The target is a DUF6950 domain-containing protein from an unclassified Caudoviricetes phage, with this sequence, which may cover just one domain: MNMNDALTWINLNRDREFEWGDCDCCTFTCDFVKAVAGVDPAENHRGHYTTEYGSKRALVKYGTIEESFDRHFSRVEPAMAMRGDVVMYRSPQGDTLGVKWSGGVLTIADSGVTLVDVSLTDMLTVWSINK

The starting design is a 69-residue minibinder: MSEKIKKLKEKLKEILKSKGYSEKEIQSAVDQMDKTIEEHKDDFAEETEEKLKTLLNYVISVAKRKRNQ

Folding the sequences together gives this model.
């Protein structure tokens, strides 16, 4: 992974607004993956829902996002997560996707792009997207 | 209201009662189910078991979030 390209993408995208199906935690994170790794794990889900309920329906119809990530990338132990790795973590709002970065996990919420301090025990799954 | 949705609402109420939710919280969850059906009425034109299960699980998840706020 080129860290300059990753940082450039993050800087260009830090002011994005939340929108189901276009810029939610899944599609925002997969935009990063597409930019740095050239594959879109959300390819079949993207744009097929506009509500939170619709996002749940999309997971049933097209498969879980975890299954899509597993087709492209290897899992690593949460303790071995590095900058640029993708993290699924437990939150009060549900299982949430983001990018491991300096100072936490970069993701998007209703309030906009945010960096979340995620404990190791809340990191459910980590994928290495570095090839 | 279809019989499948009526039965689903009764199942929702029983689940939330068993988890200790108040009557007010249970009514809010029923209202959320109605709202979700109305917002997606084309999707619920056919009431498959998969859609009903997804709806139930979604409404329960919303109720849990509201309780934790």
């Amino acid at each position: 992974m080129n860290m300059n390209d990753a940082l450039t993408w993050i800087n260009l995208n830090r002011d994005r607004e939340f929108e189901w199906g276009d810029c939610d935690c899944c599609t925002f994170t997969c935009d990063f993956v597409k930019a740095v790794a050239g594959v879109d794990p959300a390819e079949n889900h993207r744009g097929h829902y506009t509500t939170e309920y619709g996002s749940k329906r999309a997971l049933v119809k097209y498969g879980t996002i975890e299954e899509s990530f597993d087709r492209h990338f290897s899992r690593v132990e949460p303790a071995m997560a590095m900058r640029g790795d993708v993290v699924m973590y437990r939150s009060p709002q549900g299982d949430t996707l983001g990018v491991k970065w300096s100072g936490g996990v970069l993701t998007i919420a209703d309030s906009g792009v945010t960096l979340v301090d995620v404990s190791l025990t809340d990191m459910l799954t980590v994928w290495s997207i570095n090839k | 209201m279809s019989e499948k949705i009526k039965k689903l609402k009764e199942k929702l109420k029983e689940i939330l009662k068993s988890k200790g939710y108040s009557e007010k919280e249970i009514q809010s969850a029923v209202d959320q189910m109605d709202k979700t059906i109305e917002e997606h009425k084309d999707d619920f034109a056919e009431e498959t078991e998969e859609k009903l299960k997804t709806l139930l699980n979604y409404v329960i998840s919303v109720a849990k979030r509201k309780r934790n706020q």

The site is a helical stretch of the target carrying E52, Y53, G54, K56, R57, V60 and K61, together with the loop residues H48, T51, P92 and Q93. The binder meets it with T36 in helix 2, H40 in the following loop, D43 and F44 in helix 3, and E50, K51, T54, L55, Y58 and R65 in helix 4.

All structures and binding outcomes here come from computation, not experiment. Each design adds one or two substitutions to the baseline, the best design so far, and is compared with it.

## Design 1: L55K

The L55K change is predicted to hurt binding severely. In the baseline, the binder's L55 packs against the aromatic ring of target Y53, whereas the lysine variant yields no reliable complex. A likely reason is that a charged amine is costly to bury where a nonpolar side chain sat.

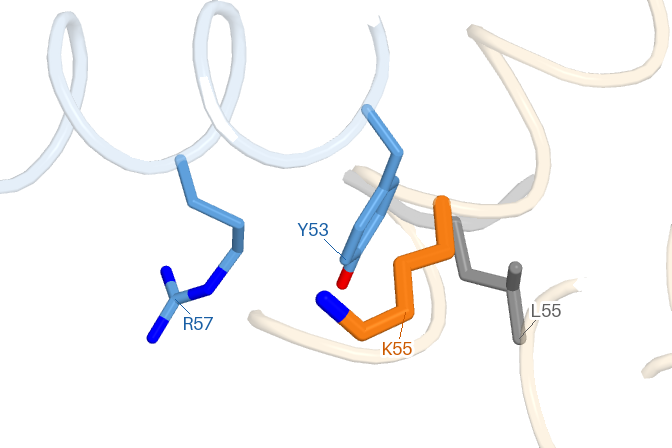
L55K is overlaid on the baseline pose near target Y53 and R57, with the old side chain gray, the new one orange and target residues blue. Throughout, dashed lines are the polar contacts of just the one model drawn; some don't hold up in repeat predictions, and the text doesn't count them.

## Design 2: H40N and F44L

Carrying H40N and F44L, the binder is expected to attach more firmly. Like the histidine, N40 hydrogen bonds to target T51 and rests against T51 and Y53, while L44 takes over the phenylalanine's packing on Y53. Elsewhere, binder T54 now reaches Y53 and binder Y58 gains a hydrogen bond to target E52. The smaller side chains may let helix 4 settle closer, though neither can be credited alone. This design becomes the baseline.

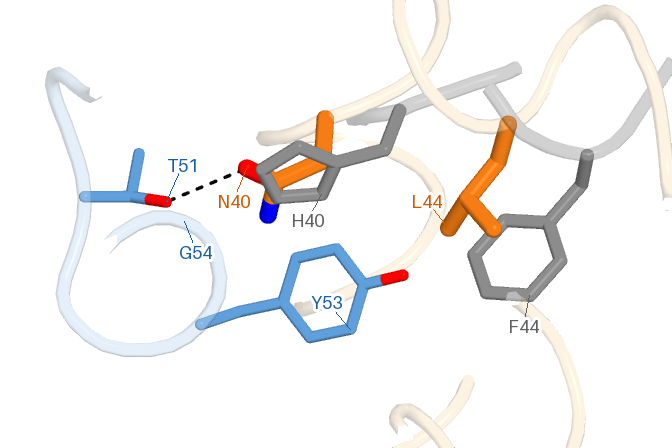
H40N and F44L are shown with target T51, Y53 and G54.

## Design 3: D43Y and L55F

For the D43Y and L55F variant, we'd expect much weaker binding than the baseline's. Binder D43 normally hydrogen bonds to target Y53 and forms a salt bridge with R57, and L55 lies against Y53. With both made aromatic, no dependable binding mode emerges. Lost charge pairing or crowding around Y53 could be responsible.

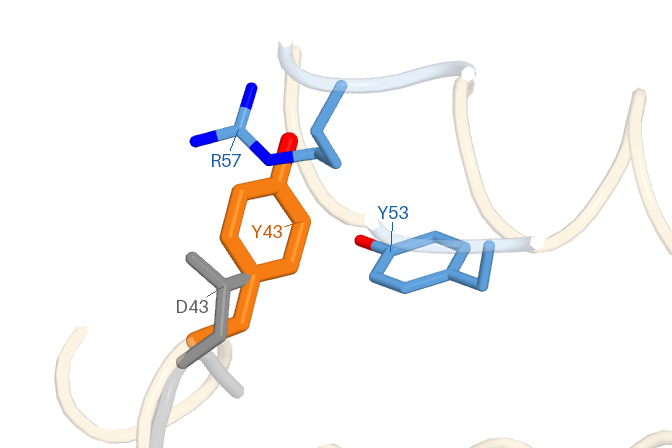
D43Y is overlaid on the baseline pose beside target Y53 and R57.

## Design 4: E50I

Judged against the baseline, the E50I variant's predicted hold on the target is far looser. Binder E50, in helix 4, packs against target V60. Isoleucine might seem a natural partner for valine, but it only grazes V60 and R57, and binder T54 loses contact with Y53. The substitution also removes a negative charge near target R57, which may matter more than added hydrophobicity.

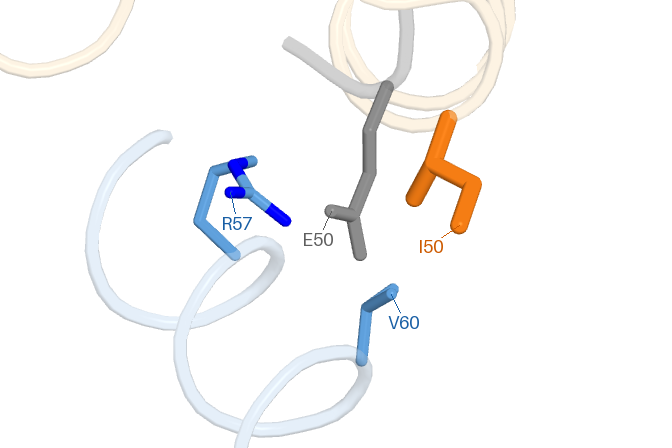
E50I is shown with target R57 and V60.

## Design 5: E39L and R65Q

Together, E39L and R65Q are predicted to hurt binding badly. Binder E39, in helix 2, only brushes target T51. Binder R65 does much more, forming a salt bridge with E52, lying against P92 and Q93, and hydrogen bonding to the Q93 backbone. The variant cannot be placed with confidence. Neutral glutamine cannot replace the salt bridge, making R65Q the likelier cause, although the two changes are not separated.

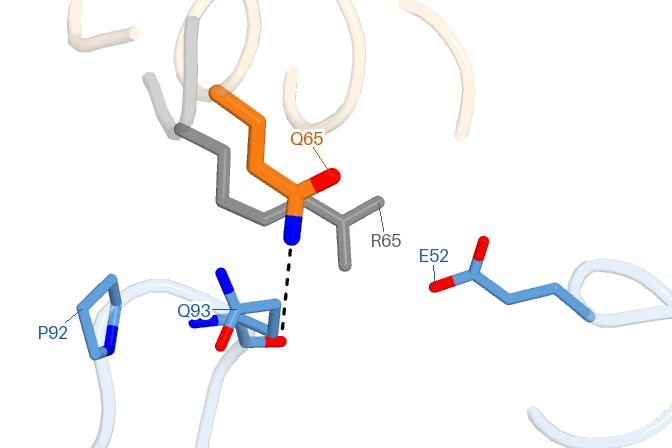
R65Q is shown with target E52, P92 and Q93.

## Design 6: L55D

Carrying L55D, the binder is expected to attach much less firmly. Aspartate replaces the leucine that packs on target Y53, and no credible complex results. Since lysine fares similarly here, the sign of the charge seems unimportant, and the position probably needs a nonpolar surface against the ring.

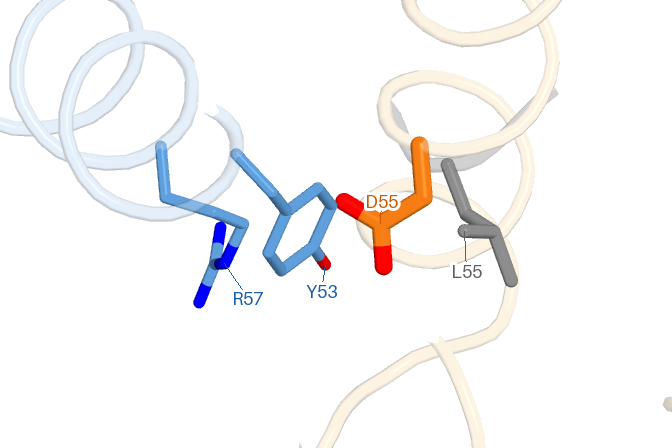
L55D is overlaid on the baseline pose near target Y53 and R57.

## Design 7: N40F and R65K

With N40F and R65K, we'd expect binding to fall far below the baseline's. The model finds no trustworthy arrangement of the two proteins. Phenylalanine cannot make the side-chain hydrogen bond that binder N40 offers target T51. Lysine keeps the charge of R65, but lacks the broad guanidinium group suited to engaging target E52 and the Q93 backbone together. Either loss could explain the result.

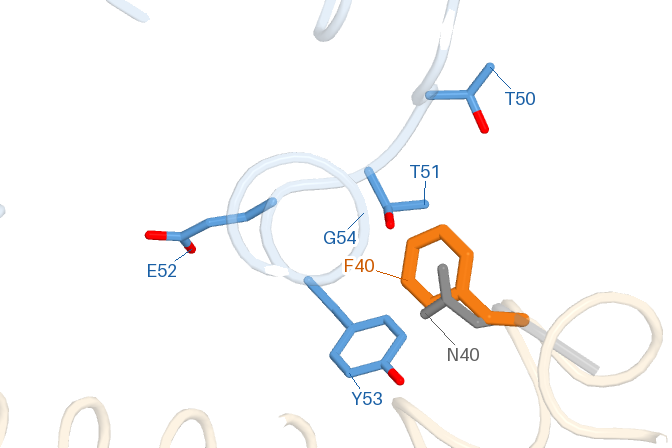
N40F is overlaid on the baseline pose beside target T50, T51, E52, Y53 and G54.

## Design 8: T36E and R65H

The modelled hold of the T36E and R65H variant is far looser than the baseline's. Binder T36 packs on target Y53 from helix 2, so glutamate brings a longer, charged group toward the ring. Histidine is shorter than arginine and mostly neutral, a poor substitute in the salt bridge to target E52. The complex is too uncertain to show which matters more.

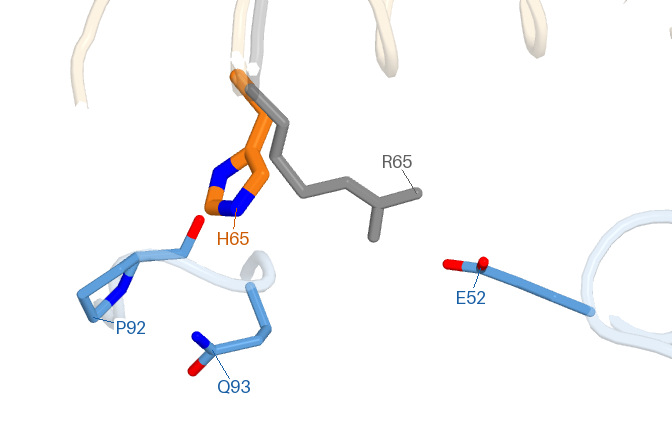
R65H is overlaid on the baseline pose near target E52, P92 and Q93.

## Design 9: E50D

The E50D change is predicted to be roughly neutral for binding. The shorter acid gives up the packing on target V60 and forms a salt bridge with R57 instead. Set beside E50I, this suggests that binder position 50 benefits more from negative charge than from nonpolar bulk. The baseline keeps E50.

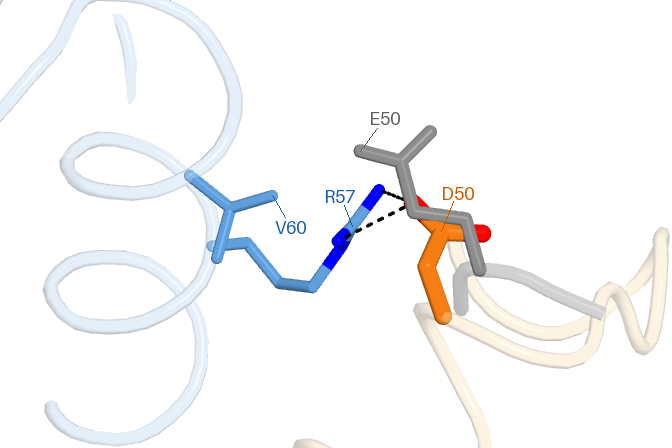
E50D is shown with target R57 and V60.

## Design 10: L44N and E50M

Carrying L44N and E50M, the binder is expected to attach far less firmly. Asparagine puts a polar amide where binder L44 packs on target Y53, and methionine removes the acid beside target V60. No reliable complex is obtained. The result agrees with a preference for an acid at position 50, but poorer packing at position 44 could equally account for it.

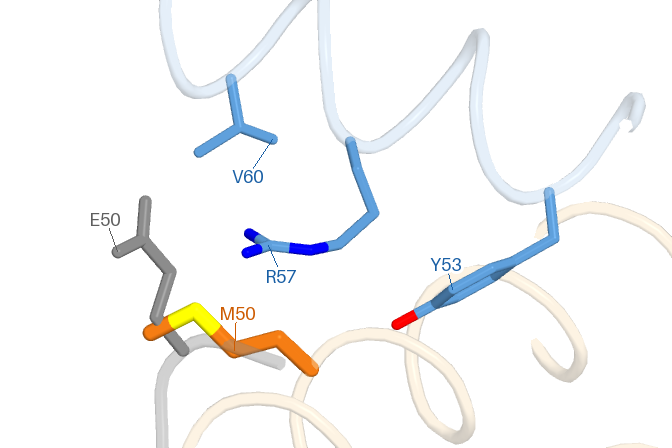
E50M is overlaid on the baseline pose near target Y53, R57 and V60.

## Design 11: D43A and T54V

For the D43A and T54V variant, we'd expect much weaker binding than the baseline's. Alanine cannot make the bonds from binder D43 to target Y53 and R57. Valine keeps the shape of binder T54, which lies against Y53, K56 and R57, but replaces its hydroxyl with a methyl. The variant has no well-defined binding mode. Losing the acid is the larger chemical change, though this pair cannot establish it as the cause.

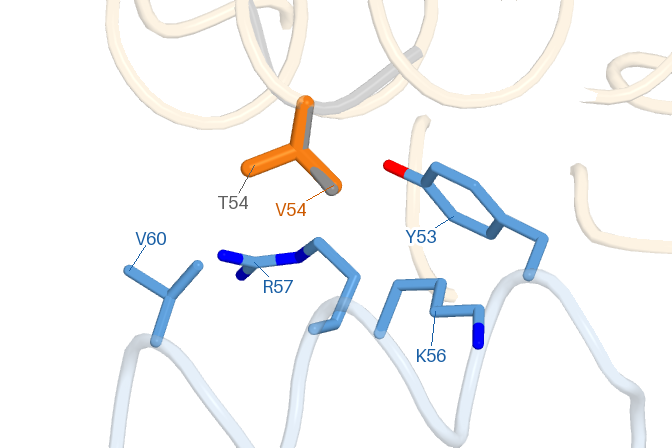
T54V is overlaid on the baseline pose among target Y53, K56, R57 and V60.

## Design 12: K51Q and R65S

Judged against the baseline, the K51Q and R65S variant's predicted hold is looser. Binder Q51 keeps the backbone hydrogen bond to target Y53 and removes a positive charge near R57, but no longer packs on that arginine. Binder S65 hydrogen bonds to the target's P92 backbone, giving up the E52 salt bridge and the Q93 contacts. The bridge from binder D43 to R57 also disappears. These losses appear to outweigh any relief of repulsion.

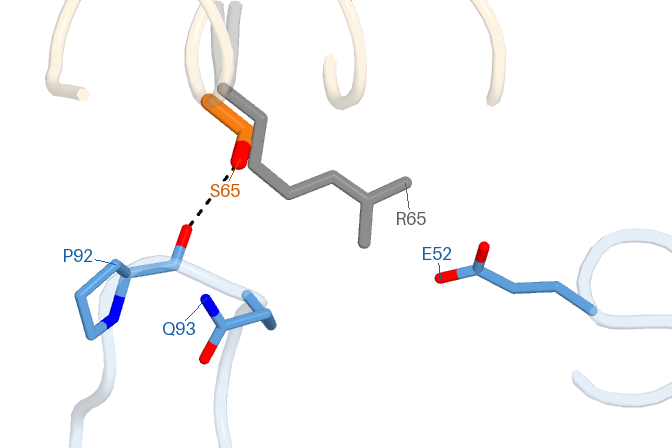
R65S is shown with target E52, P92 and Q93.

## Design 13: D43F and T54E

The D43F and T54E changes are predicted to hurt binding severely. Phenylalanine removes the binder's salt bridge from position 43 to target R57. A glutamate at position 54 might in principle pair with target K56 or R57, but it must also fit where a compact threonine lies against Y53. No convincing complex forms, so the new acid does not appear to compensate for the old one.

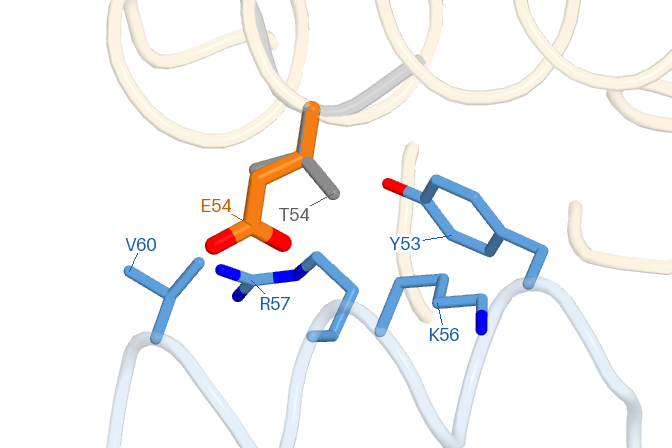
T54E is overlaid on the baseline pose among target Y53, K56, R57 and V60.

## Design 14: E50D and R65L

Carrying E50D and R65L, the binder is expected to attach much less firmly. Binder D50 again forms a salt bridge with target R57. Binder L65 still touches Q93 but loses the E52 salt bridge, the bond to the Q93 backbone and the packing on P92. Because E50D alone is about neutral, this comparison points to R65L, and suggests that nonpolar contact cannot replace arginine's polar interactions.

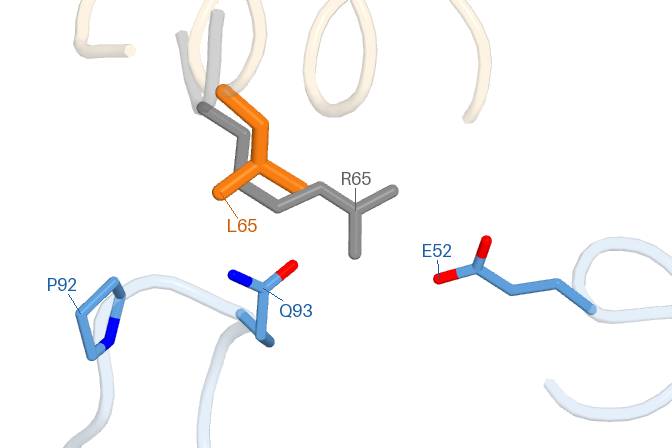
R65L is shown with target E52, P92 and Q93.

## Design 15: E50W and T54E

For the E50W and T54E variant, we'd expect binding far weaker than the baseline's. The positions are one turn apart on binder helix 4, where E50 meets target V60 and T54 meets Y53, K56 and R57. Both side chains grow, and the model cannot dock the variant confidently. Crowding is plausible, as is a cost from moving the acid away from position 50.

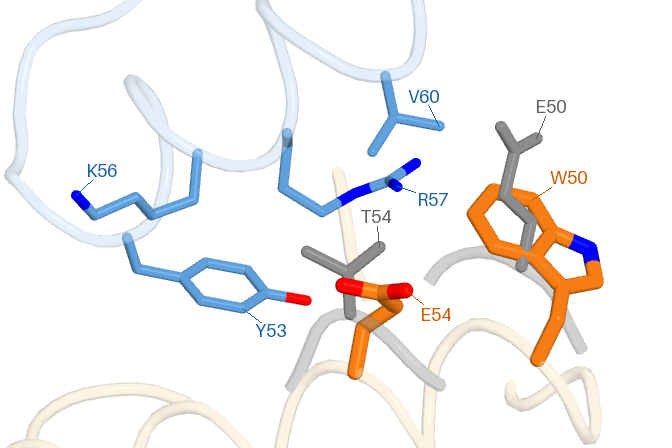
E50W and T54E are shown with target Y53, K56, R57 and V60.

## Design 16: N40Y and T54V

Compared with the baseline, the N40Y and T54V variant has a far looser modelled hold. Binder Y40 keeps a hydrogen bond to target T51 and contact with Y53, and now packs on G54 and bonds to its backbone. Binder V54 touches the same residues as threonine did. However, binder L44 loses Y53, and binder Y58 loses its hydrogen bond to E52. The bulky tyrosine may gain local contacts at the expense of the overall fit, though its effect is not isolated.

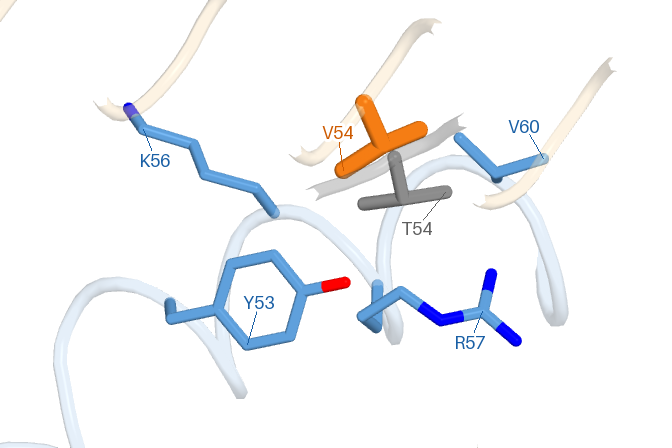
T54V is shown with target Y53, K56, R57 and V60.

## Design 17: Y58F

The Y58F change is predicted to make little difference to binding. Removing the hydroxyl from this helix 4 residue ends its hydrogen bond to target E52, but the ring still packs against E52 and Y53. The hydroxyl therefore seems dispensable while the ring stays in place. The baseline retains Y58.

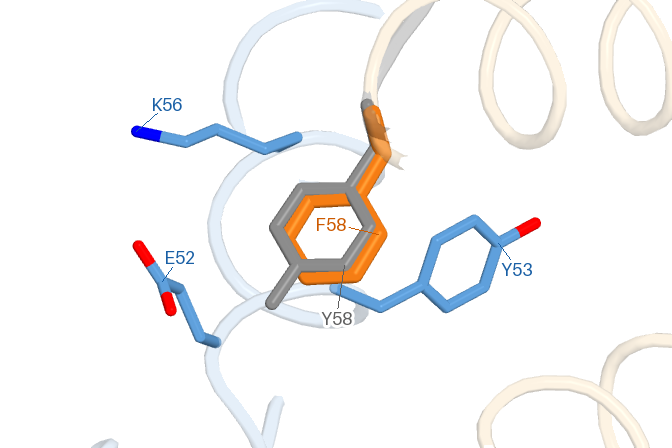
Y58F is shown with target E52, Y53 and K56.

## Design 18: K51A

Carrying K51A, the binder is expected to attach more firmly. Binder K51 places a positive charge close to target R57. Alanine removes it while preserving both the backbone hydrogen bond to Y53 and the packing on R57, so relief of repulsion is the likely benefit. Glutamine also removed this charge, but its pairing with R65S may have masked any gain. K51A joins the baseline.

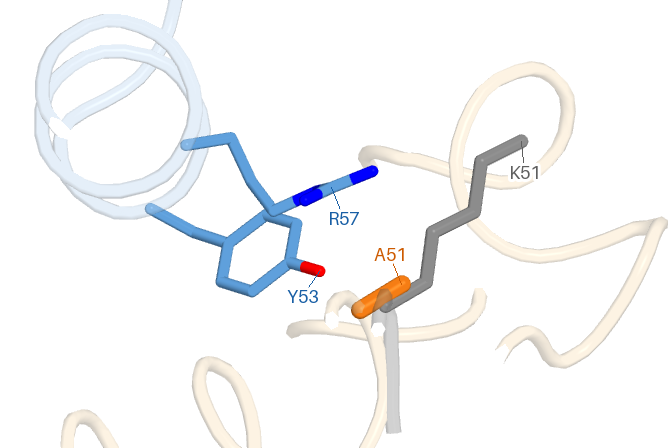
K51A is shown with target Y53 and R57.

## Design 19: D43E and T54V

For the D43E and T54V variant, we'd expect stronger binding than the baseline's. In this baseline, binder D43 packs on target R57 and forms salt bridges with R57 and K61. E43 gives up K61, keeps both R57 interactions and adds a backbone hydrogen bond to R57. Binder V54 presents a more nonpolar surface to the same Y53, K56 and R57. Neither substitution is tested alone, but valine is evidently acceptable in this setting, which hints that its partners caused the losses in designs 11 and 16. Both substitutions are kept.

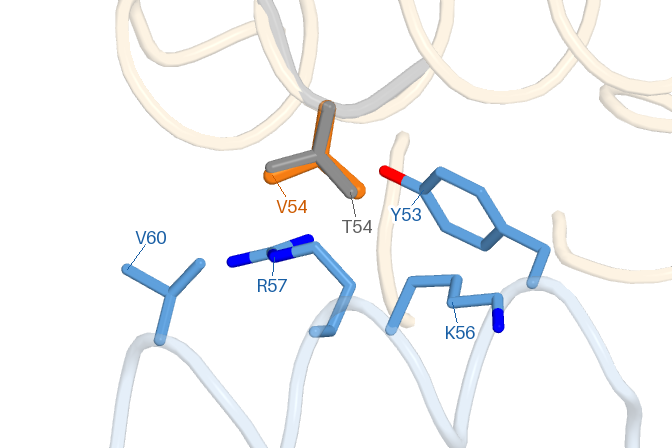
T54V is shown among target Y53, K56, R57 and V60.

## The resulting binder

Design 19 is the best overall, carrying H40N, D43E, F44L, K51A and T54V. Its interface is modelled with confidence, and its predicted binding is far stronger than the starting design's.

Its sequence is: MSEKIKKLKEKLKEILKSKGYSEKEIQSAVDQMDKTIEENKDELAEETEEALKVLLNYVISVAKRKRNQ

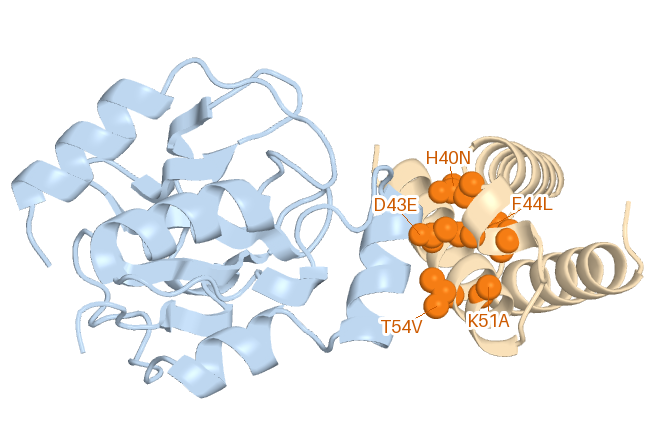
The final complex is shown with the target pale blue, the binder pale orange and the side chains that differ from the start as orange spheres.

## What the target wants

The predictions favor a close, largely nonpolar fit around target Y53, supplied by binder T36, L44, V54, L55 and Y58. Position 55 tolerates neither lysine nor aspartate, while position 58 accepts either tyrosine or phenylalanine. At position 40, a compact hydrogen-bonding residue suits target T51. Designs with phenylalanine or tyrosine there, or glutamate at 54, fare poorly, though always alongside another change.

Around this center, the predictions favor complementary charge. Target R57 is best met by acids at binder positions 43 and 50, both of which form salt bridges with it in the final model, and by a small neutral residue at 51. Target E52 and the Q93 backbone are best served by arginine at binder position 65. Every design replacing it is predicted to bind more weakly, with the clearest evidence coming from leucine.

The changes to avoid, on these predictions, are a charged side chain at position 55, a positive charge beside target R57, and the exchange of the acids at 43 and 50 or the arginine at 65 for hydrophobic residues.